# Refining a minibinder against a YopX domain protein

The target, a YopX domain-containing protein from Oceanirhabdus: MRTEYWKGCFISEGLKDPTILNKYKCFKFKLTKDNLPLDDKGTVGRWHMFWIEVPYSDFEIFKDNMRYNWYGHFWKDNTIVAIFEGRKFEIDKNDRNTWKEAIEFGKSQNILEEQLDFLTE

The starting binder, 94 residues long: MPVIEFSIRREEDRVVATIRYDDGSEHQLVLPIEVPADEEFDISVEEFDDEGRPVSSIERTATGEDFEEVVEEIAERLEREEGLELVINVEPAR

The site centres on a target strand running through F27, K28, F29, K30 and L31, with lysines alternating between hydrophobic residues. Target H48 and F50 lie on another strand, while S12, E13, P18, T19 and N22 form a helical flank.

Every structure and outcome here is computed rather than measured. Each variant is built from the incumbent, the best design so far, and compared with it.

## 1. Position 25

The first substitution is S to T at position 25, a binder loop residue with no stable target contact. Against the target, the variant is predicted to perform worse than the starting design. It has no reliable pose, and the contacts do not explain why one added methyl group should matter.

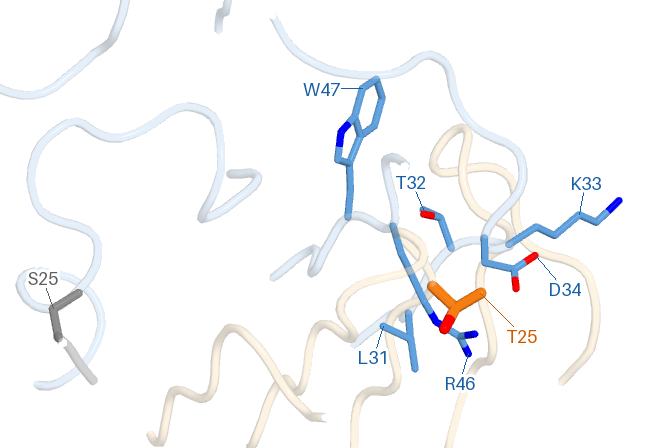
S to T at position 25 with target K33, D34 and R46, showing the old side chain gray, the new orange and target residues blue. Dashes in these pictures mark polar contacts in a single prediction; a bond that most other predictions lack is treated as absent in the text.

## 2. Positions 21, 26 and 87

This variant combines Y to M at position 21, E to D at 26 and V to F at 87. Binder Y21 hydrogen-bonds to target S12, E26 grazes target T19, and V87 rests against target K30.

Put simply, the modelled binder sticks less tightly. Its placement is uncertain; losing the tyrosine hydroxyl or crowding K30 could be responsible.

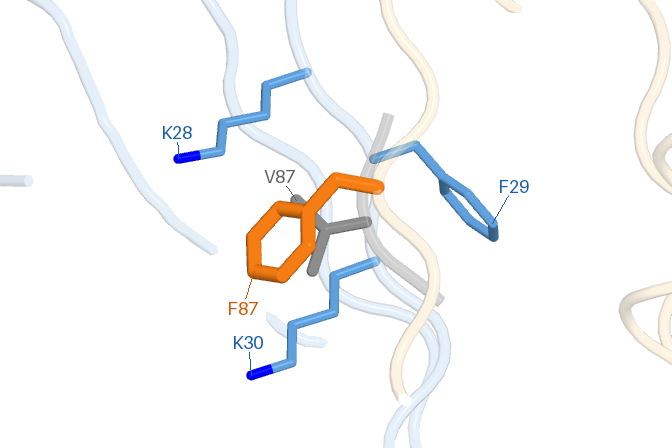
V to F at position 87 with target K28, F29 and K30.

## 3. Positions 6, 87 and 89

Here the substitutions are F to M at position 6, V to I at 87 and N to L at 89. The old residues lie against target F29 and H48, K30, and K28, respectively.

The computed result is a loss in affinity, with no dependable pose. Flexible methionine may replace an aromatic ring poorly, though any of the three could contribute.

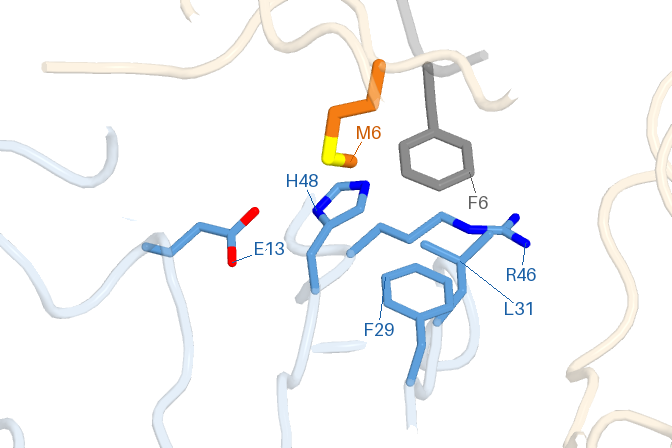
F to M at position 6 with target F29 and H48.

## 4. Positions 23, 45 and 86

Next come D to S at position 23, V to I at 45 and L to T at 86. Only binder L86 has a steady contact, a backbone hydrogen bond with target L31.

Against the target, this form is predicted to outperform the incumbent, and all three substitutions carry forward. Binder T86 keeps the bond, S23 and I45 make no lasting contact, and E85 now also touches target T32. Threonine and isoleucine both favor strands, so they may steady the fold.

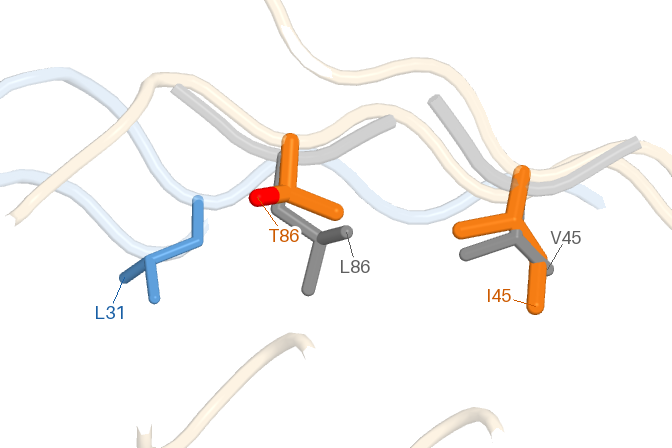
L to T at position 86 and V to I at 45, with target L31.

## 5. Positions 29, 33 and 86

The variant carries L to M at position 29, I to V at 33 and T to A at 86. Binder L29 meets target F50 and bonds through its backbone to target N22. Binder I33 brushes target C26, and T86 pairs with target L31.

In short, the binder is expected to stick far less tightly, and no clear pose emerges. Alanine, a poor strand former, may loosen the pairing.

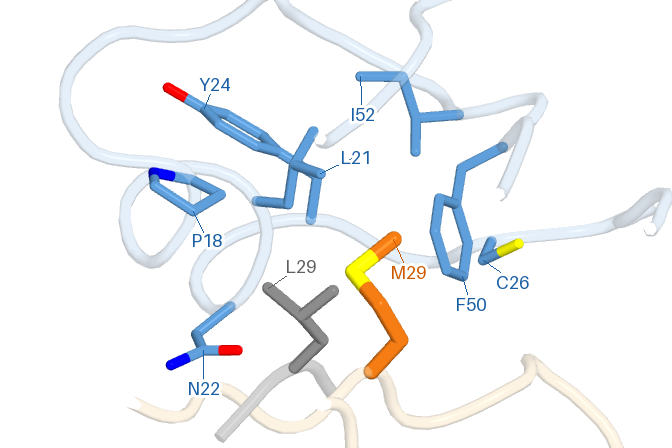
L to M at position 29 with target P18, N22 and F50.

## 6. Positions 83 and 88

The substitutions are G to V at position 83 and I to V at 88. Binder G83 skims target K33, D34 and R46, while I88 shares a backbone hydrogen bond with target F29.

The variant shows a predicted loss in affinity and no trustworthy pose. Glycine permits backbone angles that valine resists, so the loop may be strained; shortening I88 could also cost packing.

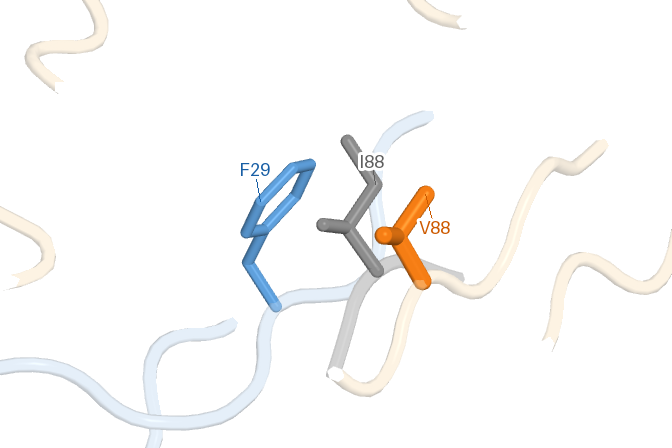
I to V at position 88 with target F29.

## 7. Positions 31 and 82

This variant pairs L to F at position 31 with E to I at 82. Binder L31 nestles against target C26 and F50; E82 has no persistent contact.

Against the target, it is computed to perform worse than the incumbent. The pose is unresolved, but a rigid ring may not fit the space leucine fills.

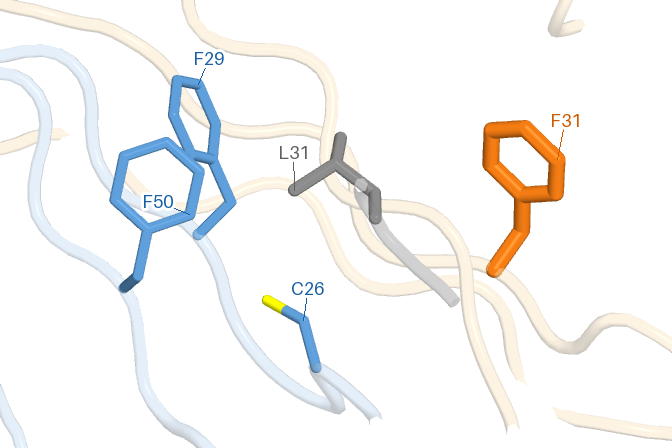
L to F at position 31 with target C26, F29 and F50.

## 8. Positions 27, 29 and 78

Now come H to L at position 27, L to A at 29 and L to I at 78. Binder H27 covers target P18 and T19, L29 contacts target N22 and F50, and L78 touches target F29 and L31.

Put simply, predicted binding is much weaker. No reliable complex forms, perhaps because alanine leaves a gap beside F50 while two other packing surfaces change shape.

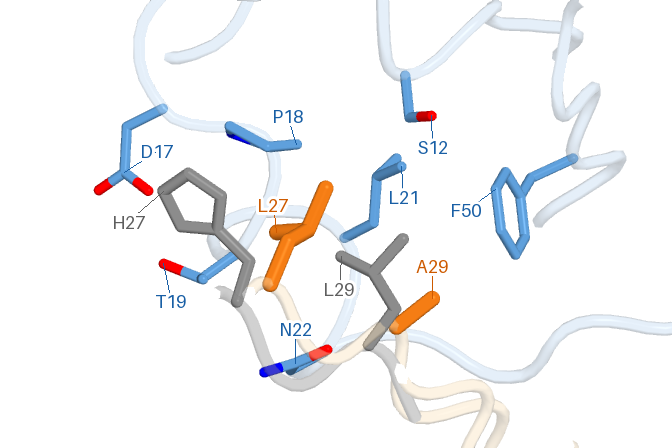
H to L at position 27 and L to A at 29, with target P18, T19 and F50.

## 9. Positions 6, 85 and 87

The substitutions are F to L at position 6, E to Q at 85 and V to L at 87. Binder F6 lies against target F29 and H48. Binder E85 and V87 both touch target K30, with E85 also forming a salt bridge to it and reaching target T32.

The result is a large modelled loss in affinity, with placement uncertain. Neutral glutamine cannot form the salt bridge, one plausible cause.

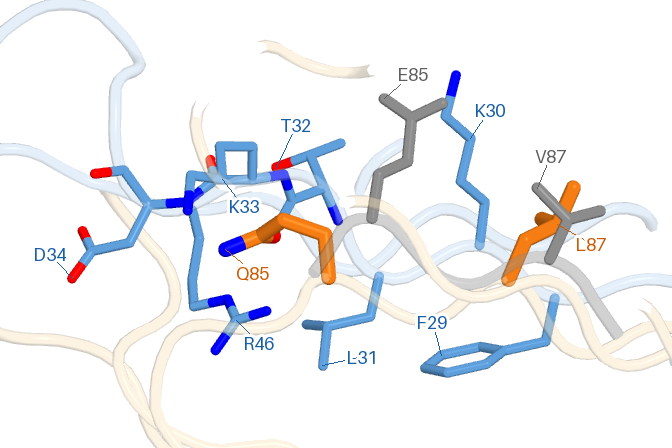
E to Q at position 85 and V to L at 87, with target K30 and T32.

## 10. Positions 28, 29 and 89

This variant makes Q to L at position 28, L to Y at 29 and N to E at 89. Binder Q28 and L29 bond through their backbones to target N22, L29 also meets target F50, and N89 touches target K28.

Against the target, it is predicted to perform better and becomes the incumbent. Binder L28 keeps its N22 bond, Y29 spans target S12, P18 and F50, and E89 adds a salt bridge to K28. Broader packing and complementary charge may both help.

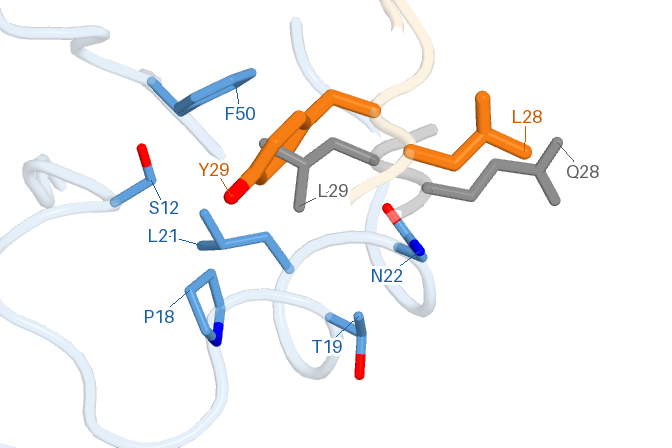
L to Y at position 29 and Q to L at 28, with target S12, P18, N22 and F50.

## 11. Positions 32, 83 and 86

Next are P to Y at position 32, G to E at 83 and T to H at 86. Binder P32 lies along target K25, C26 and F27, while G83 and T86 form backbone hydrogen bonds with target D34 and L31, respectively.

The binder is expected to stick far less tightly and has no settled pose. Replacing glycine may again strain the loop, this time also bringing a negative charge near D34.

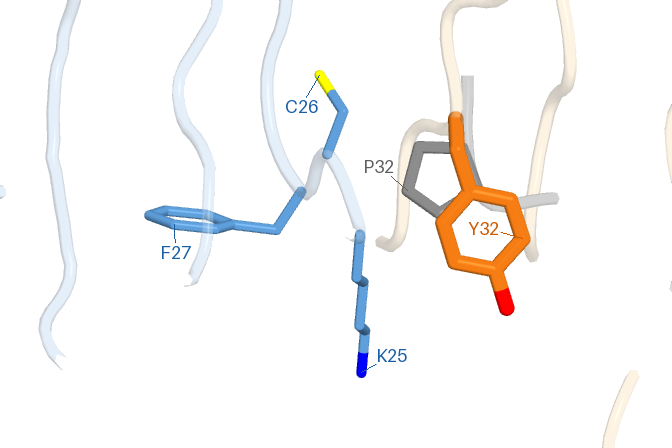
P to Y at position 32 with target K25, C26 and F27.

## 12. Positions 28, 40 and 87

The substitutions are L to P at position 28, E to P at 40 and V to E at 87. Binder L28 bonds through its backbone to target N22, E40 has no regular contact, and V87 sits between target K28 and K30.

Computed affinity falls sharply, leaving no credible pose. Glutamate might seem suited to two lysines, but it favors strands less than valine, and proline, lacking an amide hydrogen, may disrupt the strand at 28.

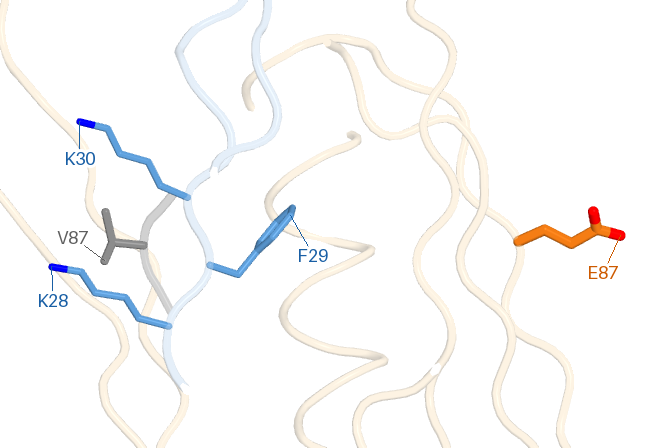
V to E at position 87 with target K28, F29 and K30.

## 13. Positions 21, 85 and 89

Here the binder takes Y to V at position 21 and E to D at both 85 and 89. Binder Y21 now hydrogen-bonds to target E13, while E85 and E89 form salt bridges with target K30 and K28, respectively.

Against the target, this form is predicted to do far worse, and its pose is unclear. Aspartate keeps the charge but may fall short of the lysines, and valine cannot replace the tyrosine's hydrogen bond.

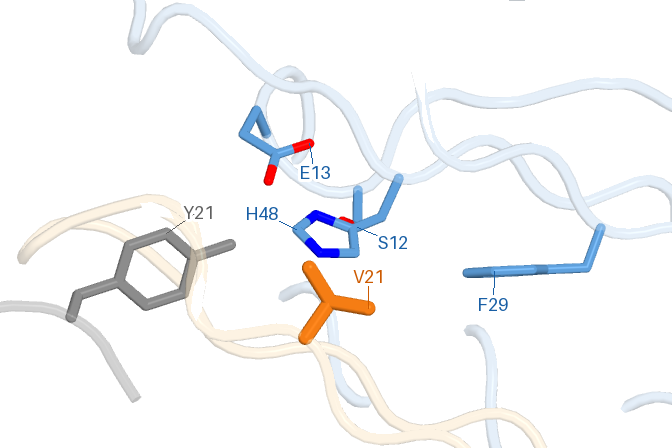
Y to V at position 21 with target S12, E13 and H48.

## 14. Positions 25 and 40

This variant combines S to T at position 25 with E to P at 40. Neither binder loop residue has a stable target contact.

Put simply, the modelled binder sticks more tightly, and both substitutions are kept. Neither new residue engages the target, and binder E89 loses its salt bridge, so contacts do not explain the gain. Both substitutions appeared in losing variants, a reminder that context matters.

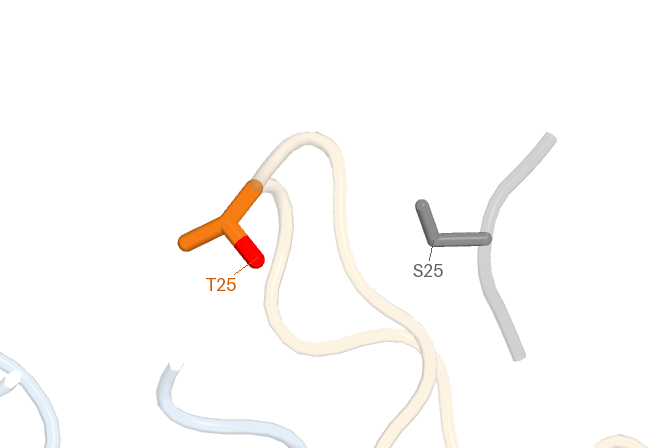
S to T at position 25, with no target residue close enough to draw.

## 15. Position 32

The lone substitution is P to R at position 32, where the binder shares a backbone hydrogen bond with target C26.

The variant shows a predicted gain in affinity and becomes the incumbent. Binder R32 preserves the bond and lies against target Y24 and K25. Its long side chain probably adds useful surface contact, despite the like charge of K25.

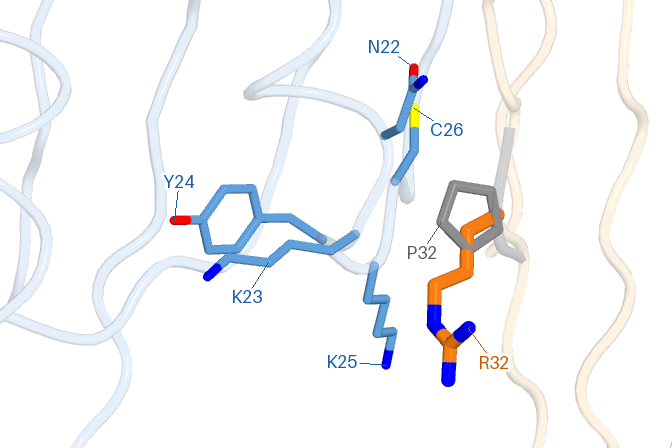
P to R at position 32 with target Y24, K25 and C26.

## 16. Positions 31 and 50

The substitutions are L to D at position 31 and D to L at 50. Binder L31 touches target C26 and F29, while D50 hydrogen-bonds to target N35 and, through its backbone, K33.

Against the target, the variant is expected to perform far worse, with no convincing pose. It likely puts a charge in a hydrophobic patch while removing a polar contact elsewhere.

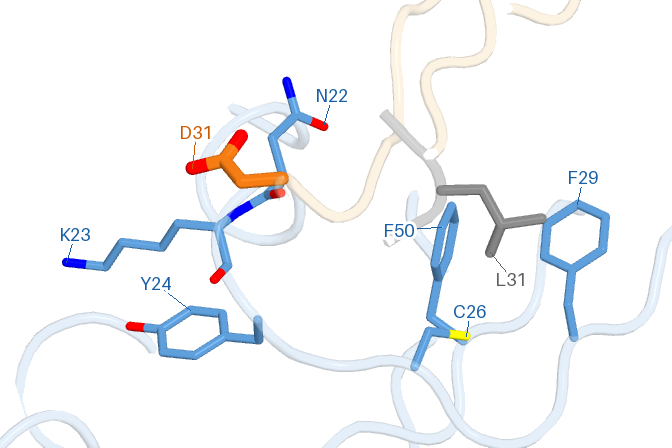
L to D at position 31 with target C26, F29 and F50.

## 17. Positions 49, 85 and 90

Now come D to I at position 49, E to R at 85 and V to F at 90. Binder D49 grazes target K33, E85 touches K33 and forms its salt bridge with target K30, and V90 pairs backbones with target F27.

In short, predicted binding weakens greatly. The pose is uncertain, but arginine at 85 would plausibly repel both lysines.

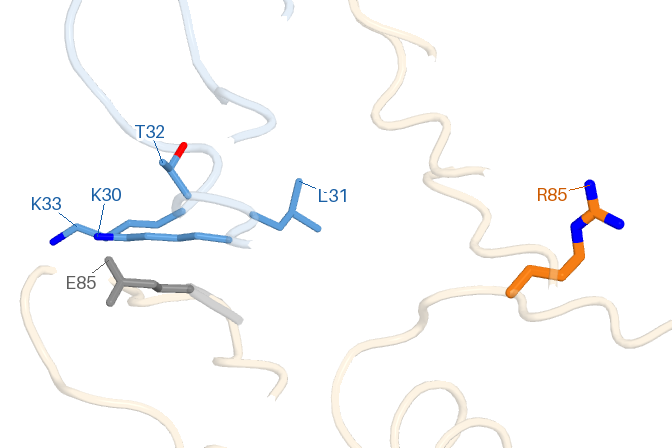
E to R at position 85 with target K30 and K33.

## 18. Positions 34, 85 and 87

This variant carries E to S at position 34, E to R at 85 and V to I at 87. Binder E34 rests against target K25, E85 against target K30 and K33, and V87 against K30.

The computed result is a large loss in affinity, without a reliable pose. Removing two acids and adding a base probably suits this lysine-rich surface poorly.

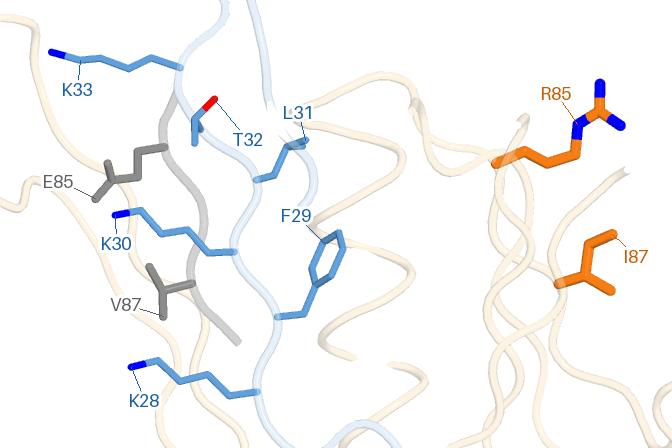
E to R at position 85 and V to I at 87, with target K28, K30 and K33.

## 19. Positions 27, 81 and 86

The substitutions are H to Y at position 27, E to A at 81 and T to L at 86, restoring the original leucine. Binder H27 covers target P18 and T19, E81 has no steady contact, and T86 pairs with target L31.

Against the target, this form is predicted to beat the incumbent, and all three are kept. Binder Y27 retains the packing and adds a hydrogen bond to the backbone of target K16, a plausible source of the gain. Binder A81 brushes target L31 and R46, and L86 keeps the pairing.

Elsewhere, binder Y21 bonds to target H48, Y29 trades a hydrogen bond with target S12 for one with E13, and R32 reaches target K23.

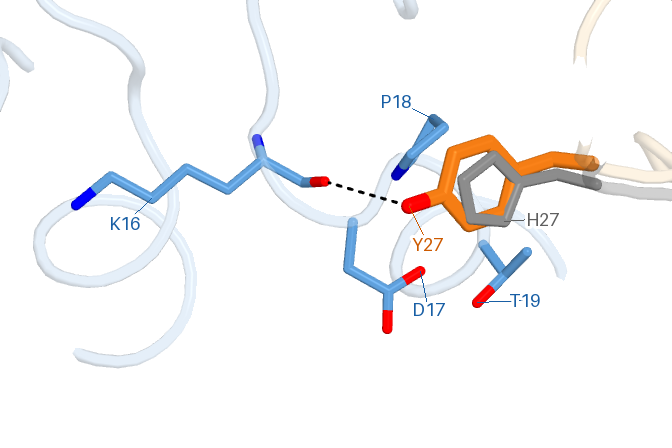
H to Y at position 27 with target K16, P18 and T19.

## What the target wants

Variant 19 is the best design, with a confidently modelled interface and far better predicted binding than the start.

Its sequence: MPVIEFSIRREEDRVVATIRYDSGTEYLYVLRIEVPADEPFDISIEEFDDEGRPVSSIERTATGEDFEEVVEEIAERLERAEGLELVIEVEPAR

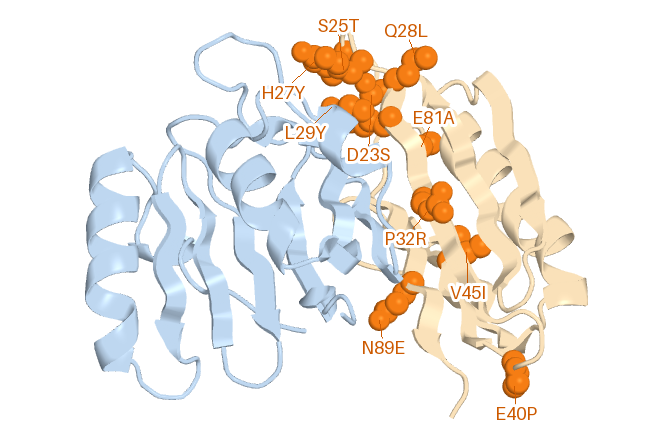
The whole final complex, target pale blue and binder pale orange, with side chains that differ from the start as orange spheres.

The predictions favor strand pairing, with binder L86, I88 and V90 bonding to the backbones of target L31, F29 and F27. Leucine or threonine serves at 86. Alongside, they favor glutamate at 85 for target K30, compact valine at 87, and glutamate at 89, although its salt bridge with target K28 does not persist.

They also favor hydrophobic binder L31 and L78 against target F29, and tyrosines at 21, 27 and 29, whose rings cover target F29, H48, P18 and F50 while their hydroxyls can supply hydrogen bonds. Arginine at 32 is the one substitution whose predicted benefit is shown in isolation.

Changes to avoid include charge at binder position 31, proline at 28, shrinking 29, and replacing F6, Y21, G83, E85 or V87. Each appears only in losing variants, but always alongside other substitutions, so these cautions remain inferences.